A threonine, small and partly polar, lies where hydrophobic and charged surfaces meet on the target, a SpoIIE family protein phosphatase. The binder is a 63-residue, two-helix minibinder. All structures and binding outcomes here are computer predictions, not measurements.

Target sequence: MRVDLASRAPHARKHGTTFAESWQSADGATIVAVGSVPAGIDPVVVSDLLRTGARALVTSSKALGIALGAMDRVVRNHAREHRDDDLAAAVVLFAFAPDGQDLDVAGAGQLHAALIDGSGKQHPLHGRGGALGTGIEPKDLVEHVHLRRDDLVVAATVALDHGWWDSGLRTAEALLHRADAHDASAAVVARE

Starting design and first lead: SSKYDEELYKRYKKEMEELEKELRKAFKELDKDPDAFDELMDILVKLAKIIRKVEDVEDRMRR

Modelled complex:
Amino acid sequence: MRVDLASRAPHARKHGTTFAESWQSADGATIVAVGSVPAGIDPVVVSDLLRTGARALVTSSKALGIALGAMDRVVRNHAREHRDDDLAAAVVLFAFAPDGQDLDVAGAGQLHAALIDGSGKQHPLHGRGGALGTGIEPKDLVEHVHLRRDDLVVAATVALDHGWWDSGLRTAEALLHRADAHDASAAVVARE
Amino acid sequence: SSKYDEELYKRYKKEMEELEKELRKAFKELDKDPDAFDELMDILVKLAKIIRKVEDVEDRMRR
Repeated sequence: MRVDLASRAPHARKHGTTFAESWQSADGATIVAVGSVPAGIDPVVVSDLLRTGARALVTSSKALGIALGAMDRVVRNHAREHRDDDLAAAVVLFAFAPDGQDLDVAGAGQLHAALIDGSGKQHPLHGRGGALGTGIEPKDLVEHVHLRRDDLVVAATVALDHGWWDSGLRTAEALLHRADAHDASAAVVARE
Repeated sequence: SSKYDEELYKRYKKEMEELEKELRKAFKELDKDPDAFDELMDILVKLAKIIRKVEDVEDRMRR
């Protein structure tokens, strides 16, 4: 798998209110995590907690649902302890099998995640958990997707503009650039 | 100061790795121990902070 990541943070900060990360799990899967905290009292802090939690807890392709459930509890606990009625958070997790033919997806909250086929048609990758922080059931959150050679798998905190796909420079950075984004993250993953 | 940063990096990395292990232990106990989530939250906050320190030292050490 070829993984392309981009993040932009405001005011020369290293981290904003979004993240895009990738690592190899112990079982050889490529893990991709994209998250967003668009509202709340301290959305950078919550984004840090989610980014940290995803990386530390998703140690295998089988951990996606359980890890997302823990992140749901983290958001709920943070909102309660800080009396943050406006806290909004979203996360999507991808686990790509080593052969590049199989993808597991777990997600909750509002993010732009899709499989884009070779013709450029977008097939949404839905989380069924509702908003993050609302009591998500892990078993209902993981979907299995079969990947074809020309498929792109994308997750972003900005809209998936068809002009980006048409441009032929199908990178995460180009997606953020076209959106003129200043606090955003994206991942673009292809089979090689 | 470069040697000072190298020693900080080693110390922070070790602390980070220990916190990751502790976080995973608390995570495994979420269904069994009613205190496990409070422990998970405490560890997660510490881990996020130490990761920022590691990143800061890494940035200073780059040439």

## Trial 1

Binder Leu23 rests on target Leu57, while binder Arg24 touches Thr59 and hydrogen-bonds to the Ala56 backbone. On the binder's second helix, Phe37 lies against target Arg73, Val74 and Asn77, and Leu40 grazes Val74. How would a binder carrying L23E/R24A/F37L/L40A fare?

Far worse than the start, the prediction says, with no reliable placement on the target. Trimming side chains and putting a charge beside Leu57 probably undermine the packing, though no one substitution can be blamed.

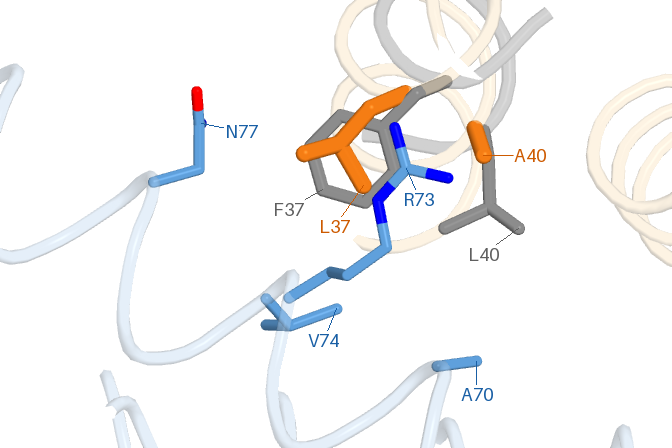
F37L and L40A are overlaid on the earlier pose near Arg73, Val74 and Asn77, with old side chains gray, new ones orange and target residues blue. Each close-up shows one of several predicted models, with close polar atoms joined by dashes; the description keeps to bonds found in a majority of the models.

## Trial 2

Binder Glu55 touches target Lys14 and His15, hydrogen-bonds to His15 and forms a salt bridge with Arg51. How would E55D change the interaction?

It is predicted to weaken it greatly, leaving the binding arrangement uncertain. Aspartate keeps the charge but is one carbon shorter, so it may fail to reach the same partners.

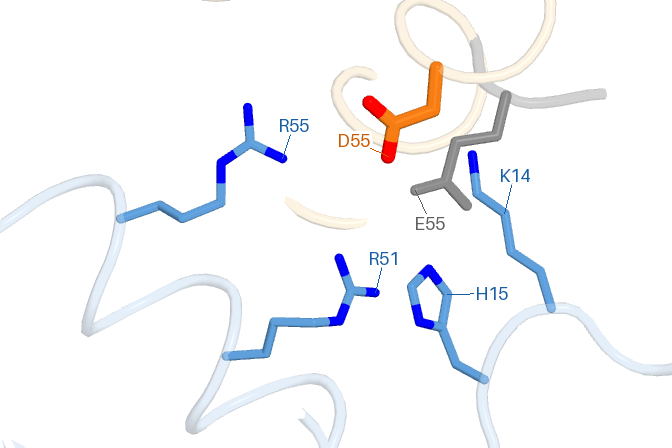
E55D is shown with target Lys14, His15 and Arg51.

## Trial 3

Glu20, on the binder's first helix, has no consistent target partner. Is E20I one to keep or toss?

Toss: predicted binding worsens sharply, and no dependable complex emerges. The contacts do not explain this loss.

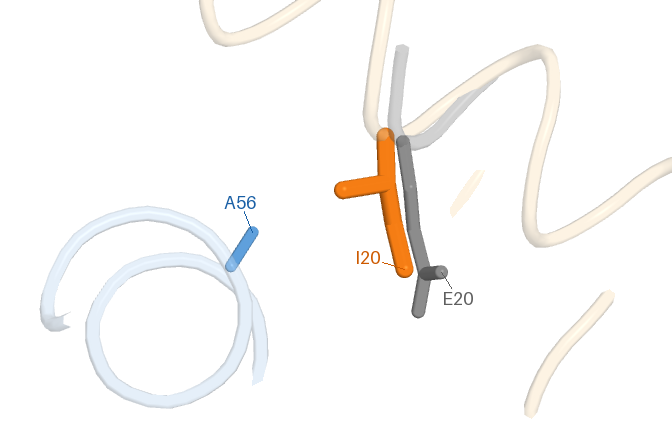
E20I is shown near target Ala56.

## Trial 4

Binder Phe27 covers target Leu57, Ile66 and Ala70. The binder's Arg24 meets Ala56 and Thr59, its Leu40 grazes Val74, and its Glu55 pairs with Arg51. Does R24I/F27L/L40I/E55D match, exceed or fall short of the current lead?

It falls far short in predicted binding, with no trustworthy placement. E55D, damaging by itself, could be enough to account for this, so the other substitutions cannot be judged.

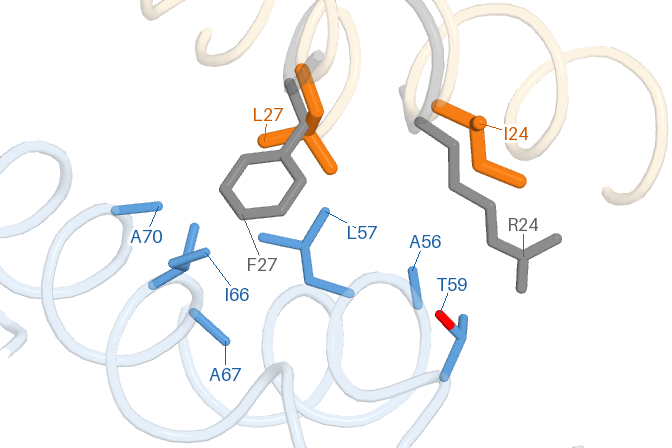
F27L and R24I are overlaid on the earlier pose near target Ala56, Leu57, Thr59 and Ile66.

## Trial 5

Binder Leu40 only just reaches target Val74. What verdict describes the predicted effect of L40F on binding?

Improvement, and this variant becomes the current lead. Phe40 settles against target Leu57, suggesting that the larger ring fills hydrophobic space that leucine leaves open. The gain comes even though binder Phe37 loses Val74, and binder Glu55 loses its Lys14 contact and His15 hydrogen bond.

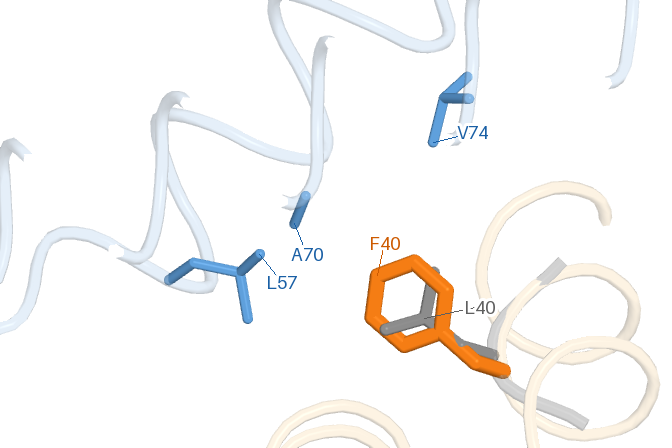
L40F is shown with target Leu57, Ala70 and Val74.

## Trial 6

Binder Glu55 still bridges to target Arg51, but also sits near the like-charged target Glu21. With E55L, would the binder hold on more firmly?

No, it is expected to hold less firmly, and the lead stands. Leu55 merely brushes Arg51. In this setting, losing the salt bridge with little packing in return seems to outweigh any relief from repulsion.

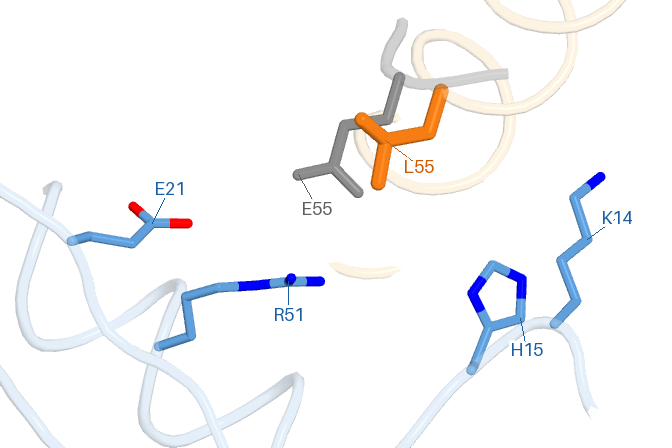
E55L is shown with target His15, Glu21 and Arg51.

## Trial 7

Val45, on the binder's second helix, lightly touches target Leu49. Were the binder to carry V45Y, how would it fare?

Its predicted binding is on par with the current lead, which stays. Tyr45 leans more fully on Leu49, while binder Arg52 gains a hydrogen bond to the target's His15 backbone but nears the positive Arg13. These effects may offset one another.

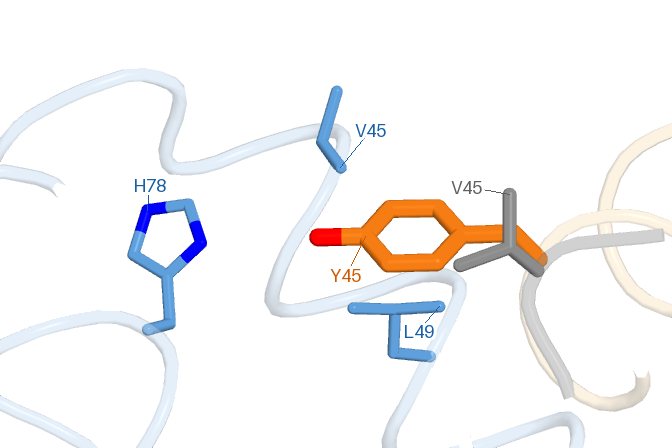
Binder substitution V45Y is shown with target Val45, Leu49 and His78.

## Trial 8

Leu30, on the binder's first helix, skims target Arg73. How would L30W change the interaction?

The prediction shows little change, so it is not adopted. Trp30 lies against target Ala70 and Arg73, and binder Arg52 again approaches Arg13. Extra bulk at this edge apparently adds little.

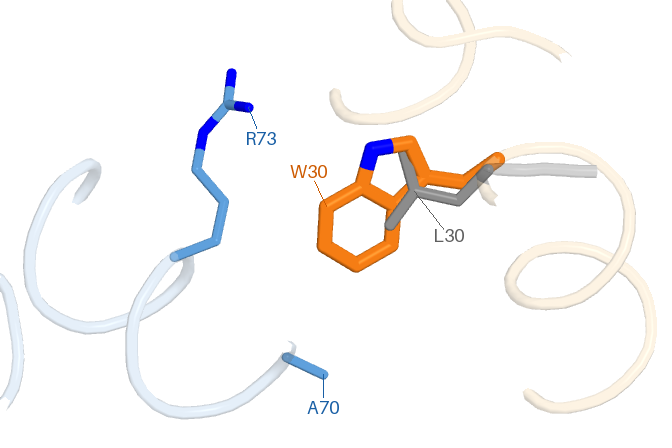
L30W is shown with target Ala70 and Arg73.

## Trial 9

Binder Leu47, midway along the second helix, rests on the target's central threonine, Thr52. Keep or toss L47I?

Toss, since modelled binding worsens. Ile47 still meets Thr52, so the contacts offer no explanation. Branching close to the backbone may suit this helical position poorly.

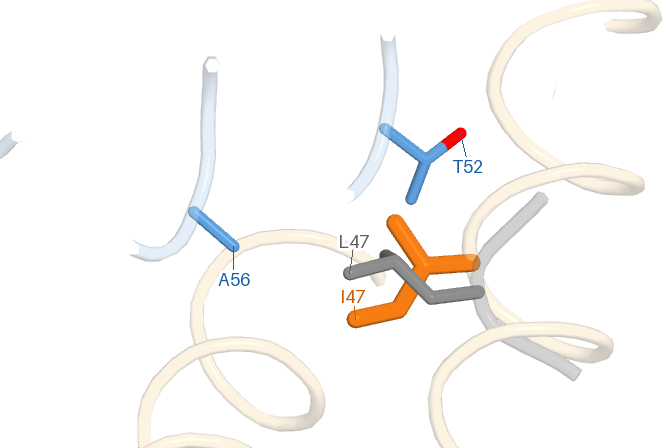
L47I is shown with target Thr52 and Ala56.

## Trial 10

One turn along, binder Ile51 also touches target Thr52. Does I51R retain, exceed or fall short of the current lead's binding?

It roughly retains it in the prediction, and the lead is unchanged. The new arginine forms a salt bridge with target Glu21, lies against target Arg55 and hydrogen-bonds to the backbone of target Arg51. Repulsion from that last residue's charge may cancel the gains.

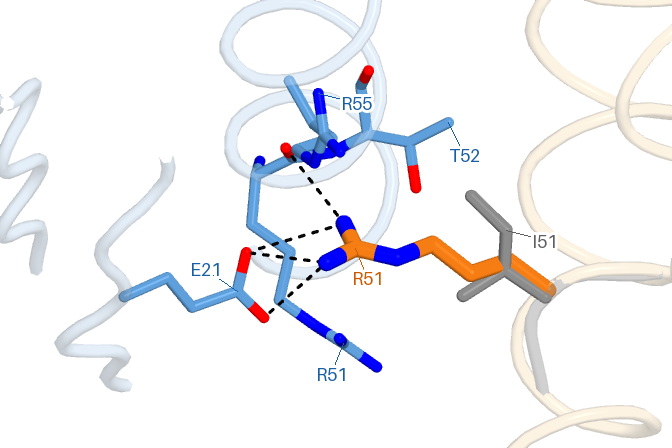
I51R is shown with target Glu21, Arg51, Thr52 and Arg55.

## Trial 11

Binder Phe27 covers target Leu57, Ile66 and Ala70. The binder's Val45 grazes Leu49, its Val54 has no regular partner, and its Glu55 pairs with Arg51. What does F27N/V45T/V54I/E55D do to predicted binding?

Decline, so none of these is kept. Asn27 holds only Leu57, Thr45 still grazes Leu49, and Ile54 remains unengaged. Asp55 bridges to target Lys14 in place of Arg51. Losing the ring and shortening the acid are both plausible causes, but they cannot be separated here.

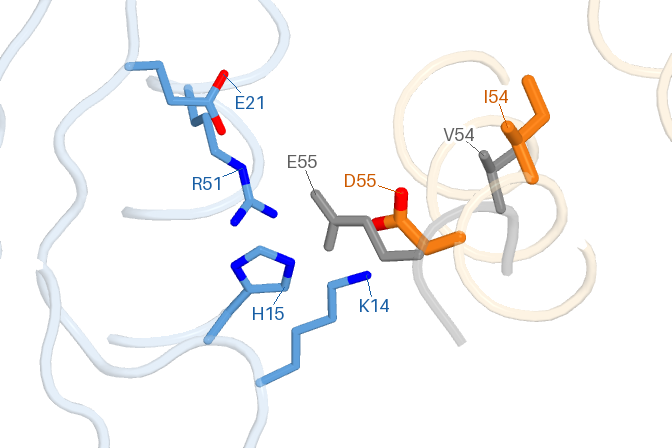
E55D and V54I are shown with target Lys14, His15, Glu21 and Arg51.

## Trial 12

Binder Leu44 nestles among target Leu49, Thr52 and Val74. Would L44W give a firmer hold?

No, the computed hold is weaker, and the lead stays. Trp44 keeps those partners, adds target Gly53, Leu57, Ala70 and Met71, and hydrogen-bonds to the Leu49 backbone. However, binder Phe40 loses Leu57, suggesting that the bulky ring crowds out a useful neighbour.

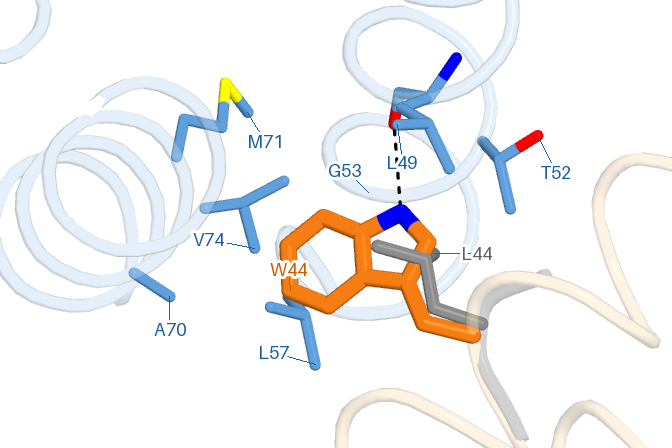
L44W is shown with target Leu49, Thr52, Leu57 and Val74.

## Trial 13

Binder Met16, on the first helix, has no lasting target contact. The binder's Val45 grazes Leu49, its Leu47 rests on Thr52, and its Glu55 pairs with Arg51. How would a binder carrying M16Y/V45Y/L47G/E55L fare?

It is predicted to bind better and becomes the current lead. Tyr16 touches and hydrogen-bonds to target Thr52, which Gly47 hardly reaches. Tyr45 lies against target Val45, Leu49 and His78, hydrogen-bonding to the histidine, and Leu55 meets target His15 and Arg51. Binder Glu20 gains a salt bridge to Arg55, while binder Ala48 and Ile51 leave Thr52.

Alone, V45Y is neutral and E55L harmful, so context evidently matters. Glycine may make room for Tyr16 and let the helices resettle, but no substitution can take sole credit.

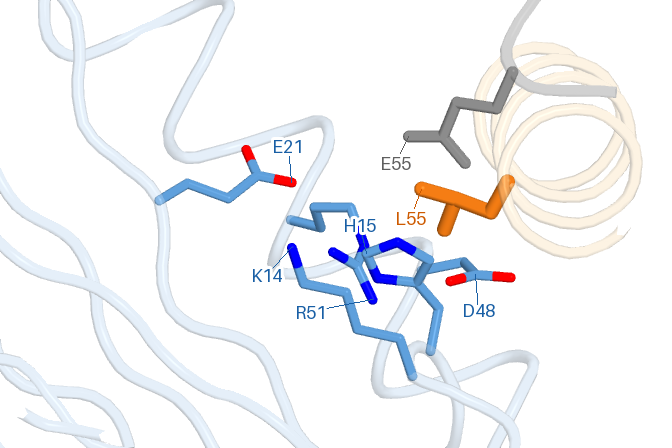
E55L is shown with target His15, Asp48 and Arg51.

## Trial 14

Binder Phe40 now brushes target Leu57 and Val74, and Gly47 skims Thr52. Binder Arg52 pairs with Asp48, touches Val44 and hydrogen-bonds to the His15 and Gly16 backbones. Binder Asp59 meets Arg13 and the Lys14 backbone. How would F40K/G47T/R52W/D59Y change the interaction?

It is expected to weaken it severely, with no credible placement, so the lead stands. A charge in the hydrophobic patch and lost polar links to the target's loop could both contribute.

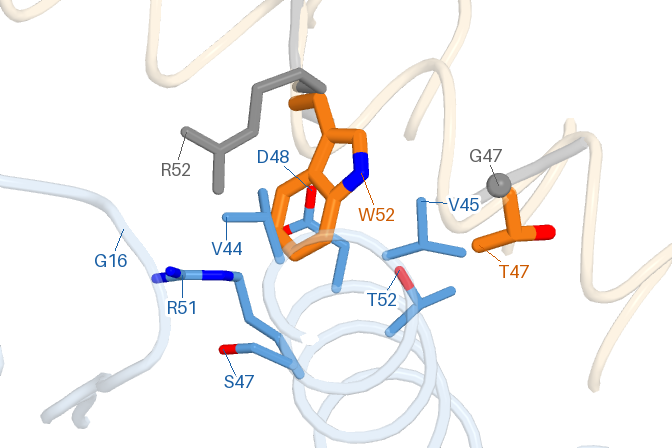
R52W and G47T are overlaid on the earlier pose near target Gly16, Val44, Asp48 and Thr52.

## Trial 15

Binder Leu23 now sits against target Ala56. Is L23V one to keep or toss?

Either, as predicted binding is about the same, and the lead keeps leucine. Val23 still reaches Ala56, and binder Met41 picks up target Asn77. A smaller hydrophobic side chain seems sufficient.

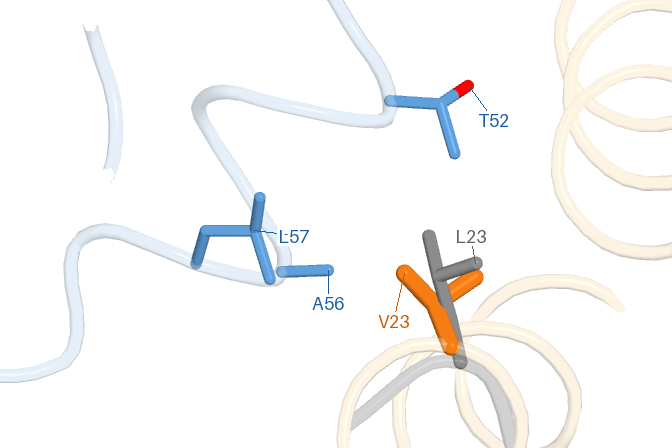
L23V is shown with target Thr52, Ala56 and Leu57.

## Trial 16

Binder Phe37 lies along target Arg73 and Asn77. Does F37E match, exceed or fall short of the current lead?

It about matches it in modelled binding and is not carried forward. Glu37 forms salt bridges with target Arg73 and Arg80 and hydrogen-bonds to Asn77. On this polar rim, charge pairing can apparently replace aromatic packing.

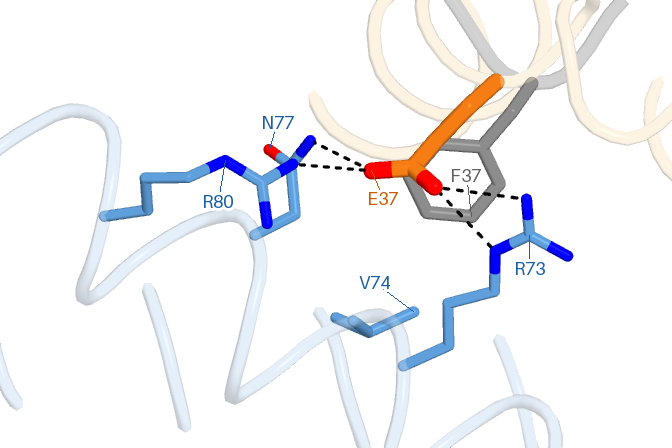
F37E is shown with target Arg73, Asn77 and Arg80.

## Trial 17

Binder Tyr16 hydrogen-bonds to target Thr52, which binder Leu19 brushes. The binder's Pro34 grazes Arg73, and its Leu55 rests on His15 and Arg51. Which word sums up the predicted effect of Y16F/L19S/P34F/L55M?

Decline, and a steep one, leaving no reliable arrangement. Phenylalanine lacks the hydroxyl that can bond to Thr52, a plausible cause, but the accompanying substitutions may matter as much.

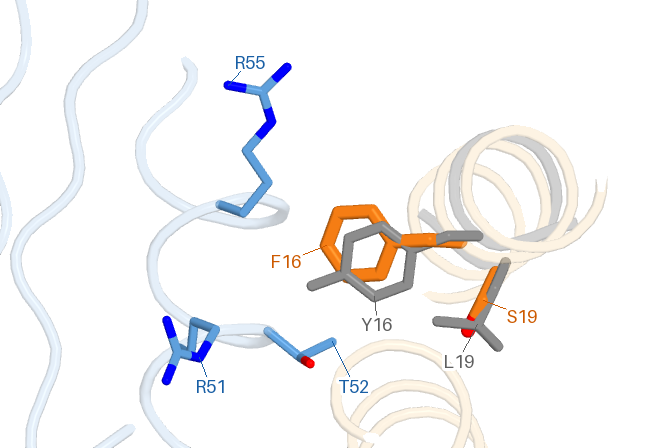
Y16F and L19S are overlaid on the earlier pose near target Arg51, Thr52 and Arg55.

## What the predictions favor

The best design comes from trial 13, carries M16Y/L40F/V45Y/L47G/E55L and is predicted to bind far better than the start.

Final sequence: SSKYDEELYKRYKKEYEELEKELRKAFKELDKDPDAFDEFMDILYKGAKIIRKVLDVEDRMRR

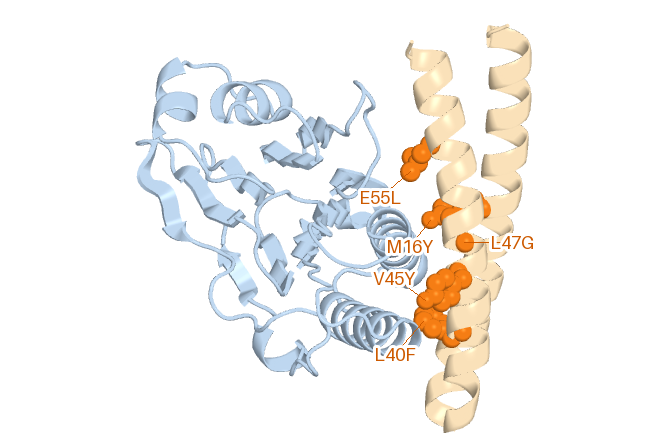
The final complex shows the target in pale blue and the binder in pale orange, with side chains that differ from the start as orange spheres.

The predictions favor a fitted hydrophobic core: binder Phe27 over target Leu57, Ile66 and Ala70, phenylalanine at binder position 40, and leucine at 44 among target Leu49, Thr52 and Val74. Binder Tyr16, Tyr45, Gly47 and Leu55 are favored as a set, with the tyrosines hydrogen-bonding to target Thr52 and His78.

Polar links surround this core in the modelled complex. Binder Glu20 pairs with target Arg55, binder Arg24 holds the Ala56 backbone, and binder Arg52 joins Asp48 to the His15 loop. Binder positions 23, 30, 37 and 51 each tolerate the replacement tried alone, without gain.

The predictions disfavor tryptophan at binder position 44, isoleucine at 20 or 47, aspartate at 55, and leucine at 55 introduced by itself. They favor side chains that fit together over those that simply touch more of the target.